# Side-chain requirements of a nanobody against homogentisate 1,2-dioxygenase

The target was homogentisate 1,2-dioxygenase from Acidilobus, possibly represented by a single domain. Its site comprised strands bearing hydrophobic and acidic side chains, together with neighbouring loops and the C-terminal tail.

Target sequence: MGGTSPPLGGGQISQKASPFRAGRRSEVFYGQGISVEVSRRRQGLPFMHRNMDADELIIRVSGWAKWETETGNFEVRARDAILIPRGIAHRPAEVNDDYLAVELKVSSTKLMPRTS

Starting nanobody: QVQLVESGGGPVEAGGSLRLSCAASGRTSSLITMAWFRQAPGKEREFLSVLYWGSGDTSIADSVKGRFTMSRDPAKITVYLQMNGLKPEDTAVYYCAAQAGVFVLSVRRASVYNDWGQGTQVTVSS

Folding the sequences together gives this model.
């Protein structure tokens, strides 16, 4: 029984701004070598990934996340931030249901911390 | 991962001075911050100072500001904690810690550091 050719219709129902603001991620700004996204999560992700092309700066607006990375595990709370340079495997292993973050992905330069 | 080795601890009289050292080795090319913490018996680890490796900028905890100073020797990949005007309350195990690769902004929390030294004991007699 091959040949389920098309997917079922009606799979595109959560395009409205309000449900998608509560969903996963939406890009709010872009530029040459820069993407800025707002992300919401209700659960962590099961697999690590790497961004080979961009550094990721993830600023926590609310909630918390426990990040697993190949260089260590980190709890990041509201008003905090985590910088994950390109090529480093990571995932938000555990989050609470109040998770809201701004994520910058920067490929045009290498992000370096300077002050706290 | 980065290996950290503290040295320079020991007994010292109140009012005296010590300079602690922490040498880093291993994957030091990804080093971002190095920090000093201390832990007195029965207490939680206390943040003392942090140095940003790229810029050399430092920040010192209010409780020791004016008495403790952090510095580095980039050629030796080593940071120092100069401790002056020592008091019996400064008696503790002093730890060096580092963030490498991934950076978390809340540098005063011990939990953001994944690389730690074994510690060096400072004992201040009255």

All structures were computed rather than measured, and each change in binding reflects how a prediction rated that variant's interface. Residues are numbered sequentially along each chain, without an antibody numbering scheme.

In the starting model, the binder's CDR3 loop paired its backbone with target Ala81 and Leu83 and covered a hydrophobic patch around Phe74, Val76 and Ile82. CDR1 and CDR2 met the tail. Each round introduced substitutions into the best binder so far, termed the reference, and was judged against it.

## 1. Position 105

Histidine in place of Leu105 had a negative predicted effect. Histidine kept the backbone pairing with target Ala81, but both it and binder Ser106 lost their backbone hydrogen bonds to target Asp80. The polar ring may have shifted this part of CDR3.

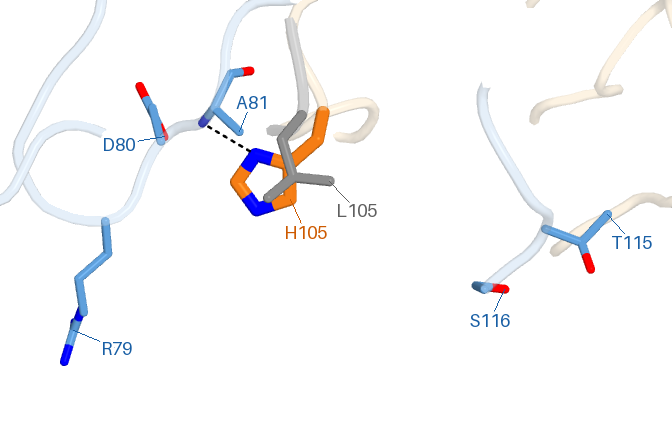
Histidine (orange) in place of Leu105 (gray), with target residues including Asp80 and Ala81 in blue. Dashes in these pictures mark polar contacts in a single prediction; the text counts only contacts that most of the models share.

## 2. Positions 52 and 55

With glutamate in place of Tyr52 and aspartate in place of Ser55, the predicted effect was negative. Both acids formed salt bridges with target Arg114, while tyrosine's contact with target Pro113 disappeared. Charge pairing, which competes with hydration, perhaps could not repay the lost aromatic packing.

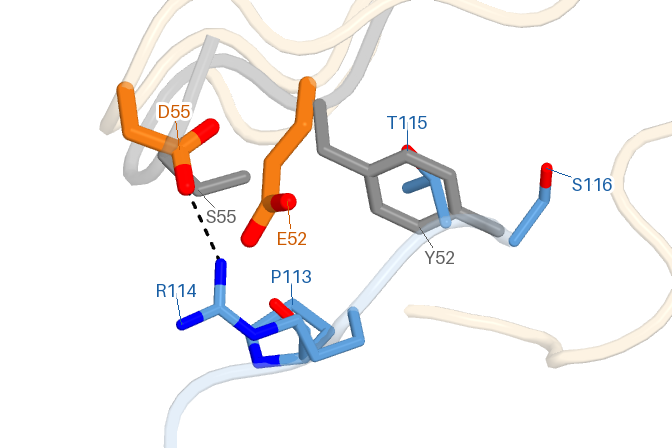
Glutamate in place of Tyr52 and aspartate in place of Ser55, beside target Pro113, Arg114 and Thr115.

## 3. Positions 102 and 105

Tryptophan in place of Val102, combined with lysine in place of Leu105, gave a negative predicted effect. Valine had reached target Ile82, Ile84 and Ile88, whereas tryptophan lay along Thr71 to Phe74, suggesting that it was too large for the same space. Lysine retained the backbone pairing with target Ala81, and its share of the loss was unresolved.

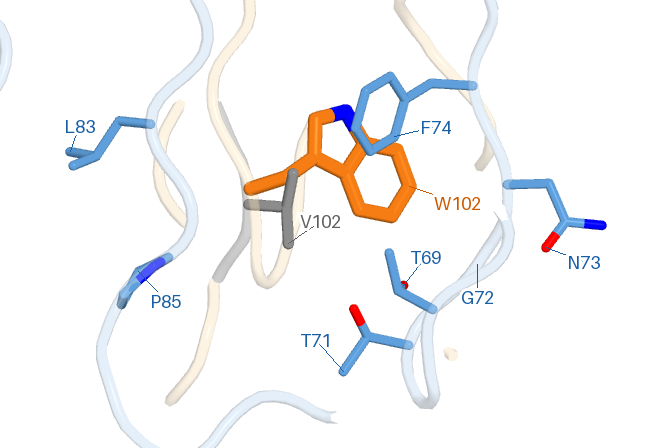
Tryptophan in place of Val102, near target Thr71, Gly72, Asn73 and Phe74.

## 4. Positions 106 and 111

Aspartate in place of Ser106 and alanine in place of Ser111 were predicted to have a negative effect. Position 106 exchanged a side-chain hydrogen bond to target Asp80 for a like charge beside it, making repulsion a likely cause. Position 111 remained peripheral.

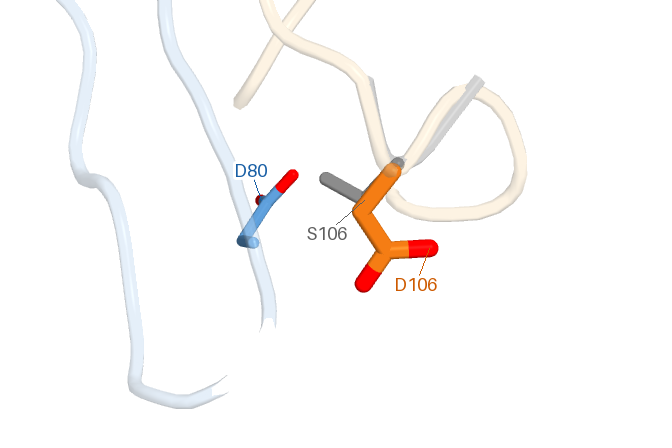
Aspartate in place of Ser106, beside target Asp80.

## 5. Positions 104 and 106

For isoleucine in place of Val104 with glycine in place of Ser106, the predicted effect was negative. Isoleucine still rested against target Phe74 and Ile82, though no longer Val76, while glycine gave up serine's hydrogen bonds to target Asp80. Losing that anchor may have loosened the loop.

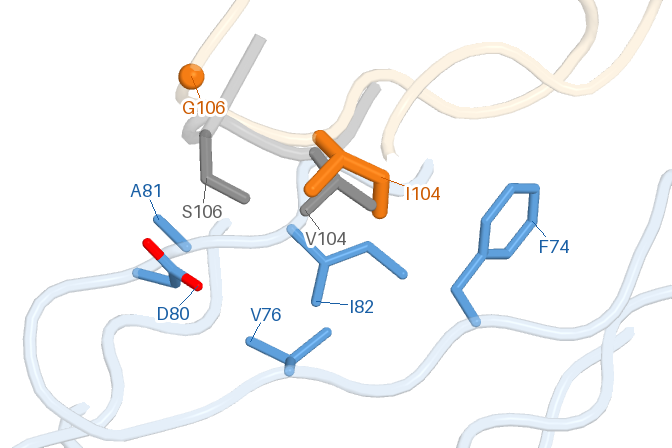
Isoleucine in place of Val104 and glycine in place of Ser106, with target Phe74, Val76, Asp80 and Ile82.

## 6. Positions 101 and 105

Arginine in place of Gly101 and asparagine in place of Leu105 had an essentially neutral predicted effect, and the reference was retained. Arginine added a salt bridge to target Glu70, and asparagine preserved the pairing with target Ala81. Losses elsewhere, including binder Phe103's packing against target Leu83, may have offset any gain.

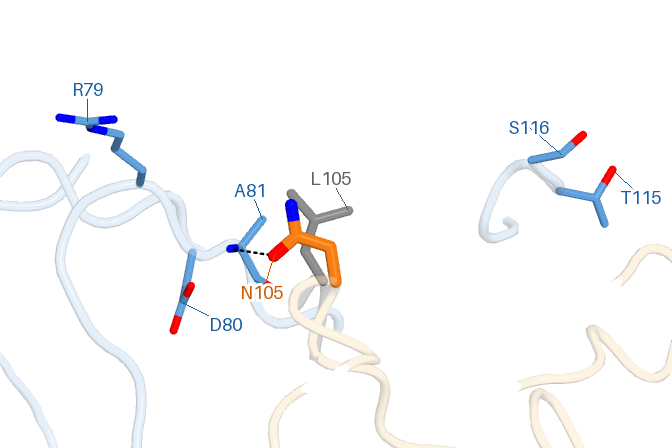
Asparagine in place of Leu105, near target Asp80 and Ala81.

## 7. Positions 52 and 114

Asparagine in place of Tyr52, alongside aspartate in place of Asn114, produced a negative predicted effect. Asn52 hydrogen-bonded to the backbone of target Pro113 but covered less of the tail than tyrosine had. Asp114 lost the bond to the backbone of target Thr71, plausibly because a carboxylate cannot donate a hydrogen bond.

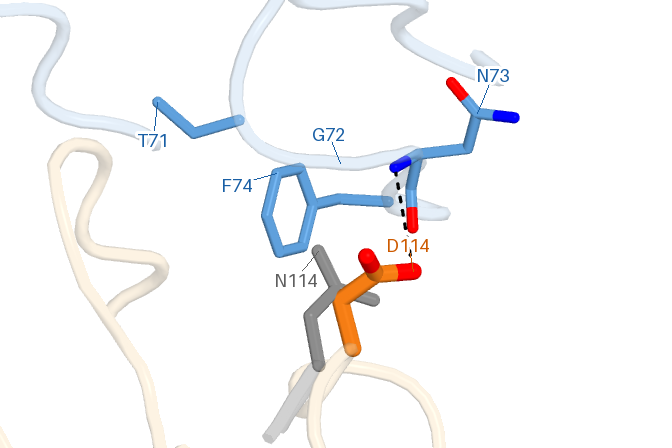
Aspartate in place of Asn114, with target Thr71 to Phe74.

## 8. Position 104

Asparagine in place of Val104 had a strongly negative predicted effect. The binder could no longer be placed reliably on the target. Valine had nestled among target Phe74, Val76 and Ile82, where an amide would probably shed water without finding adequate hydrogen-bond partners.

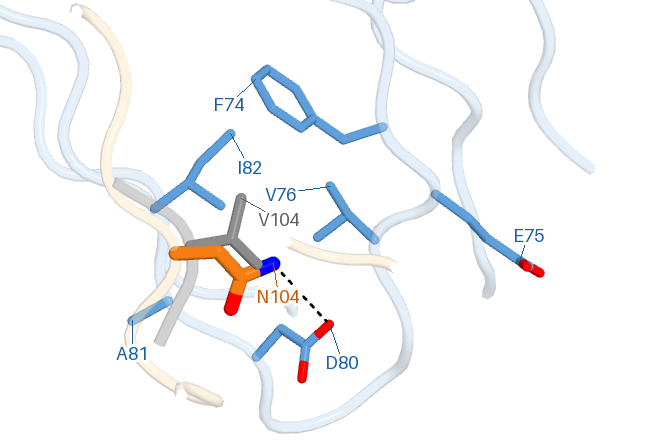
Asparagine in place of Val104, with target Phe74, Val76 and Ile82.

## 9. Positions 104 and 109

With alanine in place of Val104 and valine in place of Arg109, the predicted effect was negative. Alanine only grazed the hydrophobic patch, and position 109 lost its salt bridge to target Asp80. New bonds from binder Ser111 to target Glu75 apparently did not compensate.

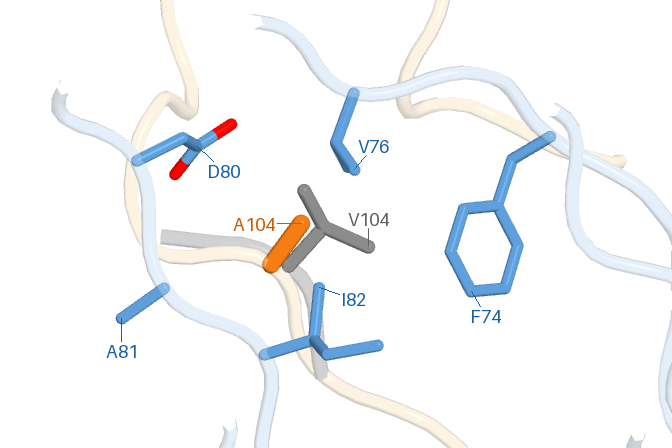
Alanine in place of Val104, with target Phe74, Val76 and Ile82.

## 10. Position 100

Proline in place of Ala100 had a positive predicted effect, and this variant became the reference. Alanine had scarcely reached target Thr71, whereas the proline backbone formed a hydrogen bond with it. Because its ring restricts backbone rotation, proline may have held its carbonyl in a suitable orientation.

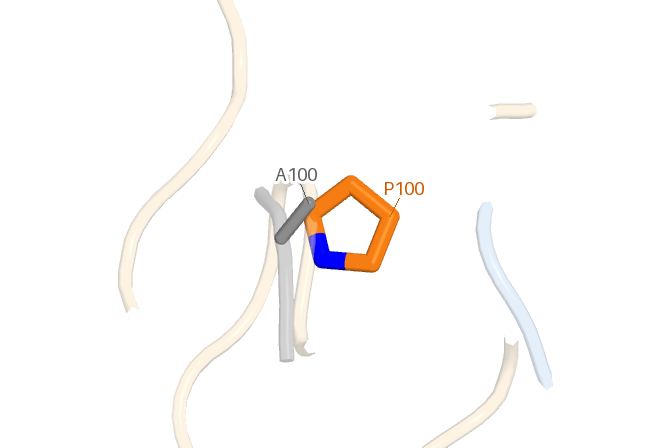
Proline in place of Ala100, with no target residue near enough to be drawn.

## 11. Positions 102 and 114

For lysine in place of Val102 and threonine in place of Asn114, the predicted effect was strongly negative. No dependable arrangement of the complex emerged. A charge facing target Phe74 and Ile82 would probably be costly, although removing the asparagine that bonded to target Thr71 could also have contributed.

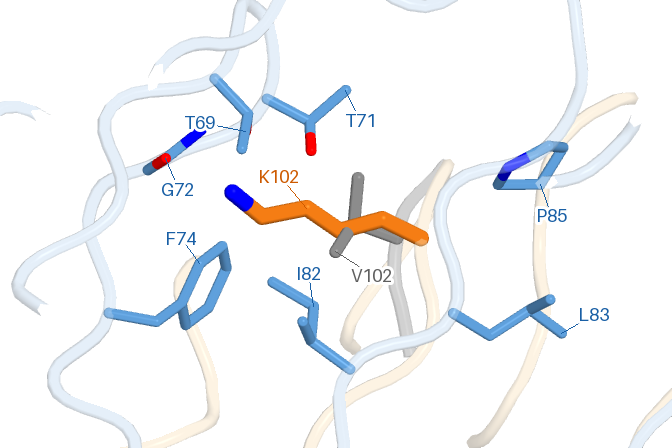
Lysine in place of Val102, overlaid on the earlier design's pose near target Thr69, Phe74 and Ile82.

## 12. Position 103

Glutamate in place of Phe103 brought a large negative predicted effect, leaving the binder's position uncertain. Phenylalanine had paired its backbone with target Leu83 while its ring contacted both Leu83 and Pro113. A carboxylate seemed ill suited to bridging these nonpolar residues of strand and tail.

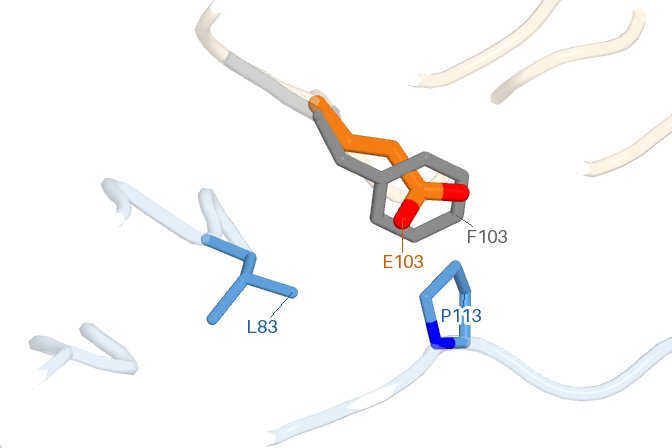
Glutamate in place of Phe103, with target Leu83 and Pro113.

## 13. Positions 54 and 104

Glutamate in place of Gly54 and isoleucine in place of Val104 gave a positive predicted effect, and both were carried forward. Glutamate leaned against target Met112, which glycine had hardly reached, and isoleucine maintained contact with target Phe74 and Ile82. The same isoleucine had accompanied a loss in round 5 with a different partner and reference, so its own contribution remained unknown.

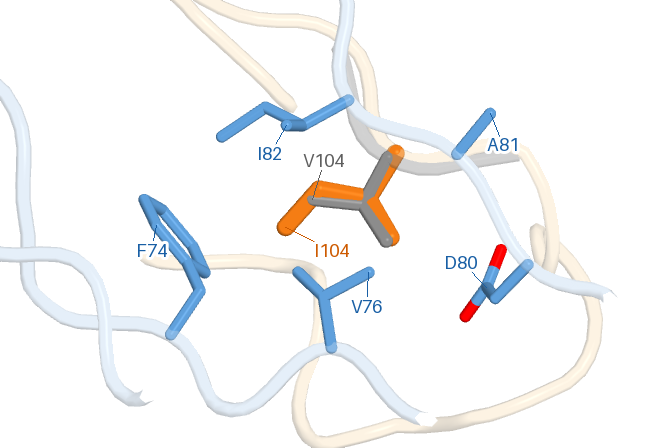
Isoleucine in place of Val104, with target Phe74, Val76 and Ile82.

## 14. Positions 32 and 103

With threonine in place of Ile32 and tyrosine in place of Phe103, the predicted effect was positive, and both entered the reference. Position 32 released target Pro113, while tyrosine kept phenylalanine's contacts and also reached target Pro85. Binder Glu54 gained a salt bridge to target Lys110, and binder Thr58 and Ser59 engaged target Thr115, although binder Asp57 lost its salt bridge to target Arg114. The benefit may thus have come partly from CDR2 resettling along the tail.

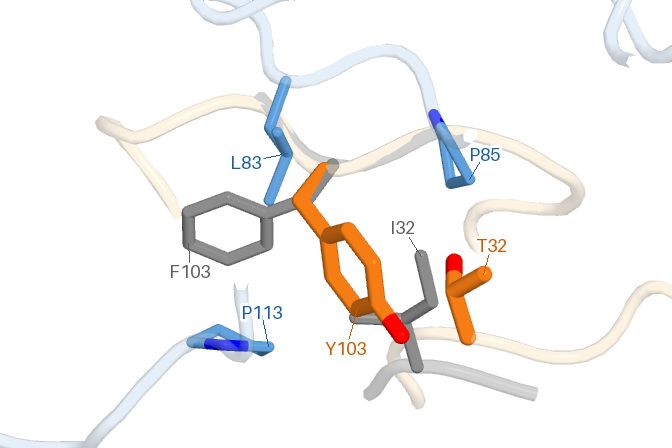
Tyrosine in place of Phe103 and threonine in place of Ile32, with target Leu83, Pro85 and Pro113.

## 15. Positions 52 and 114

Serine in place of both Tyr52 and Asn114 had a strongly negative predicted effect. Ser52 merely brushed the tail, and the CDR2 contacts gained in round 14 vanished, suggesting that the ring had supported its neighbours. Ser114 still touched target Phe74 but lacked the reference's hydrogen bond to the backbone of target Asn73.

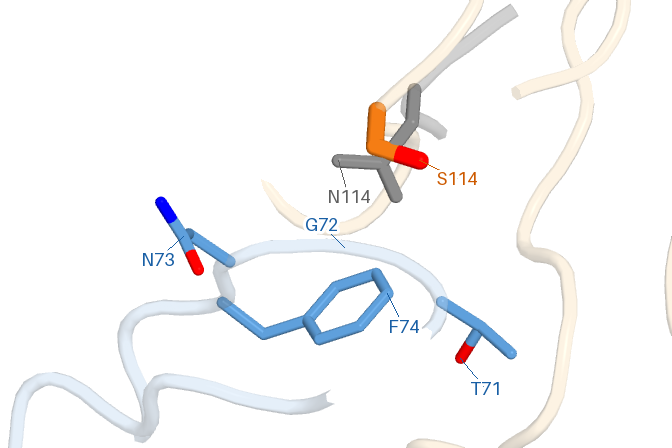
Serine in place of Asn114, with target Thr71 to Phe74.

## 16. Positions 52 and 109

Lysine in place of Tyr52 and alanine in place of Arg109 were predicted to have a strongly negative effect. Of tyrosine's target partners, lysine kept only Pro113, and its charge may have been unwelcome near target Arg114. Alanine removed the salt bridge to target Asp80, so separate parts of the interface lost contacts together.

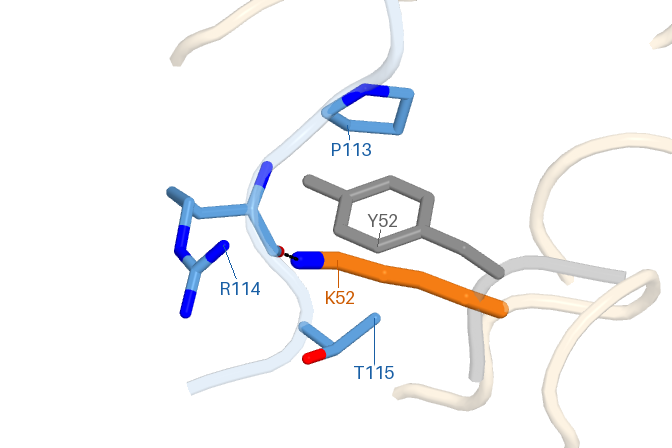
Lysine in place of Tyr52, with target Pro113, Arg114 and Thr115.

## 17. Position 104

For leucine in place of Ile104, the predicted effect was negative. In this reference, isoleucine contacted target Val76 as well as Phe74 and Ile82, but leucine missed Val76. Since the two are isomers, shape probably mattered, with branching close to the backbone fitting the patch better.

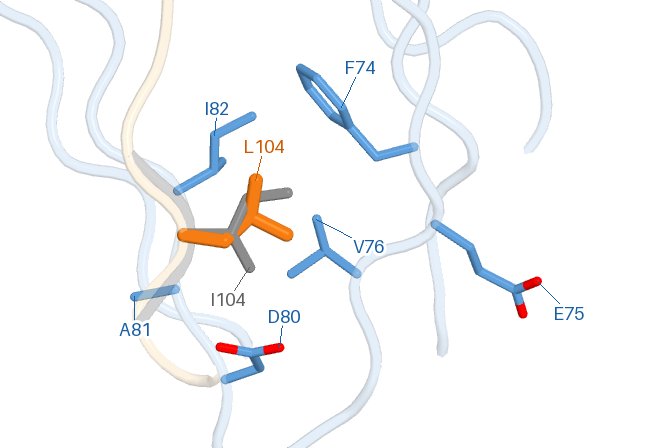
Leucine in place of Ile104, with target Phe74, Val76 and Ile82.

## 18. Positions 101 and 105

Leucine in place of Gly101, together with phenylalanine in place of Leu105, had a large negative predicted effect. Leu101 added contacts with target Glu70, Thr71 and Ile88, and Phe105 kept the pairing with target Ala81, but binder Pro100 lost its bond to target Thr71. Added bulk may have displaced the loop, though the contacts did not fully explain so large a loss.

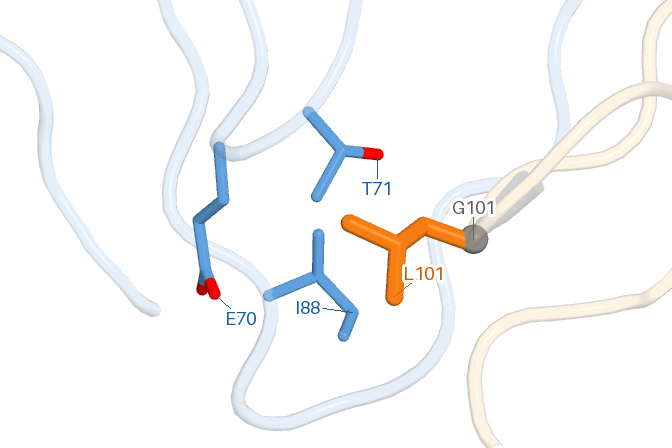
Leucine in place of Gly101, with target Glu70, Thr71 and Ile88.

## The resulting design

The best design came from round 14 and carried Thr32, Glu54, Pro100, Tyr103 and Ile104. Its interface was modelled with confidence, and the combined predicted effect relative to the start was strongly positive.

Final nanobody: QVQLVESGGGPVEAGGSLRLSCAASGRTSSLTTMAWFRQAPGKEREFLSVLYWESGDTSIADSVKGRFTMSRDPAKITVYLQMNGLKPEDTAVYYCAAQPGVYILSVRRASVYNDWGQGTQVTVSS

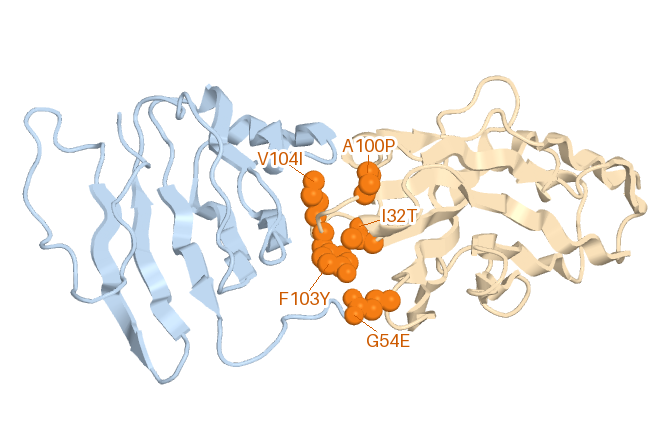
The final complex, with the target in pale blue, the binder in pale orange and the substituted side chains as orange spheres.

## What the target wanted from a binder

The predictions favoured a CDR3 that paired its backbone with target Ala81 and Leu83 and presented a closely fitting hydrophobic core. This meant a compact valine at binder position 102, an aromatic ring at 103, and beta-branched isoleucine or valine at 104. Variants that put a charge or an amide in this core lost any reliable pose, and those with tryptophan at 102, or alanine or leucine at 104, also fell behind.

Around the core, the favoured binder had Pro100 bonded to target Thr71, Ser106 and Arg109 complementing target Asp80, and Asn114 bonded to the target backbone. Along the tail, it used aromatic Tyr52 for broad packing and acidic Glu54 opposite target Lys110. The predictions argued against replacing Tyr52, placing an acid at 106 or putting a ring at 105, although most of that evidence came from paired substitutions. New salt bridges did not ensure a predicted gain when existing packing was lost.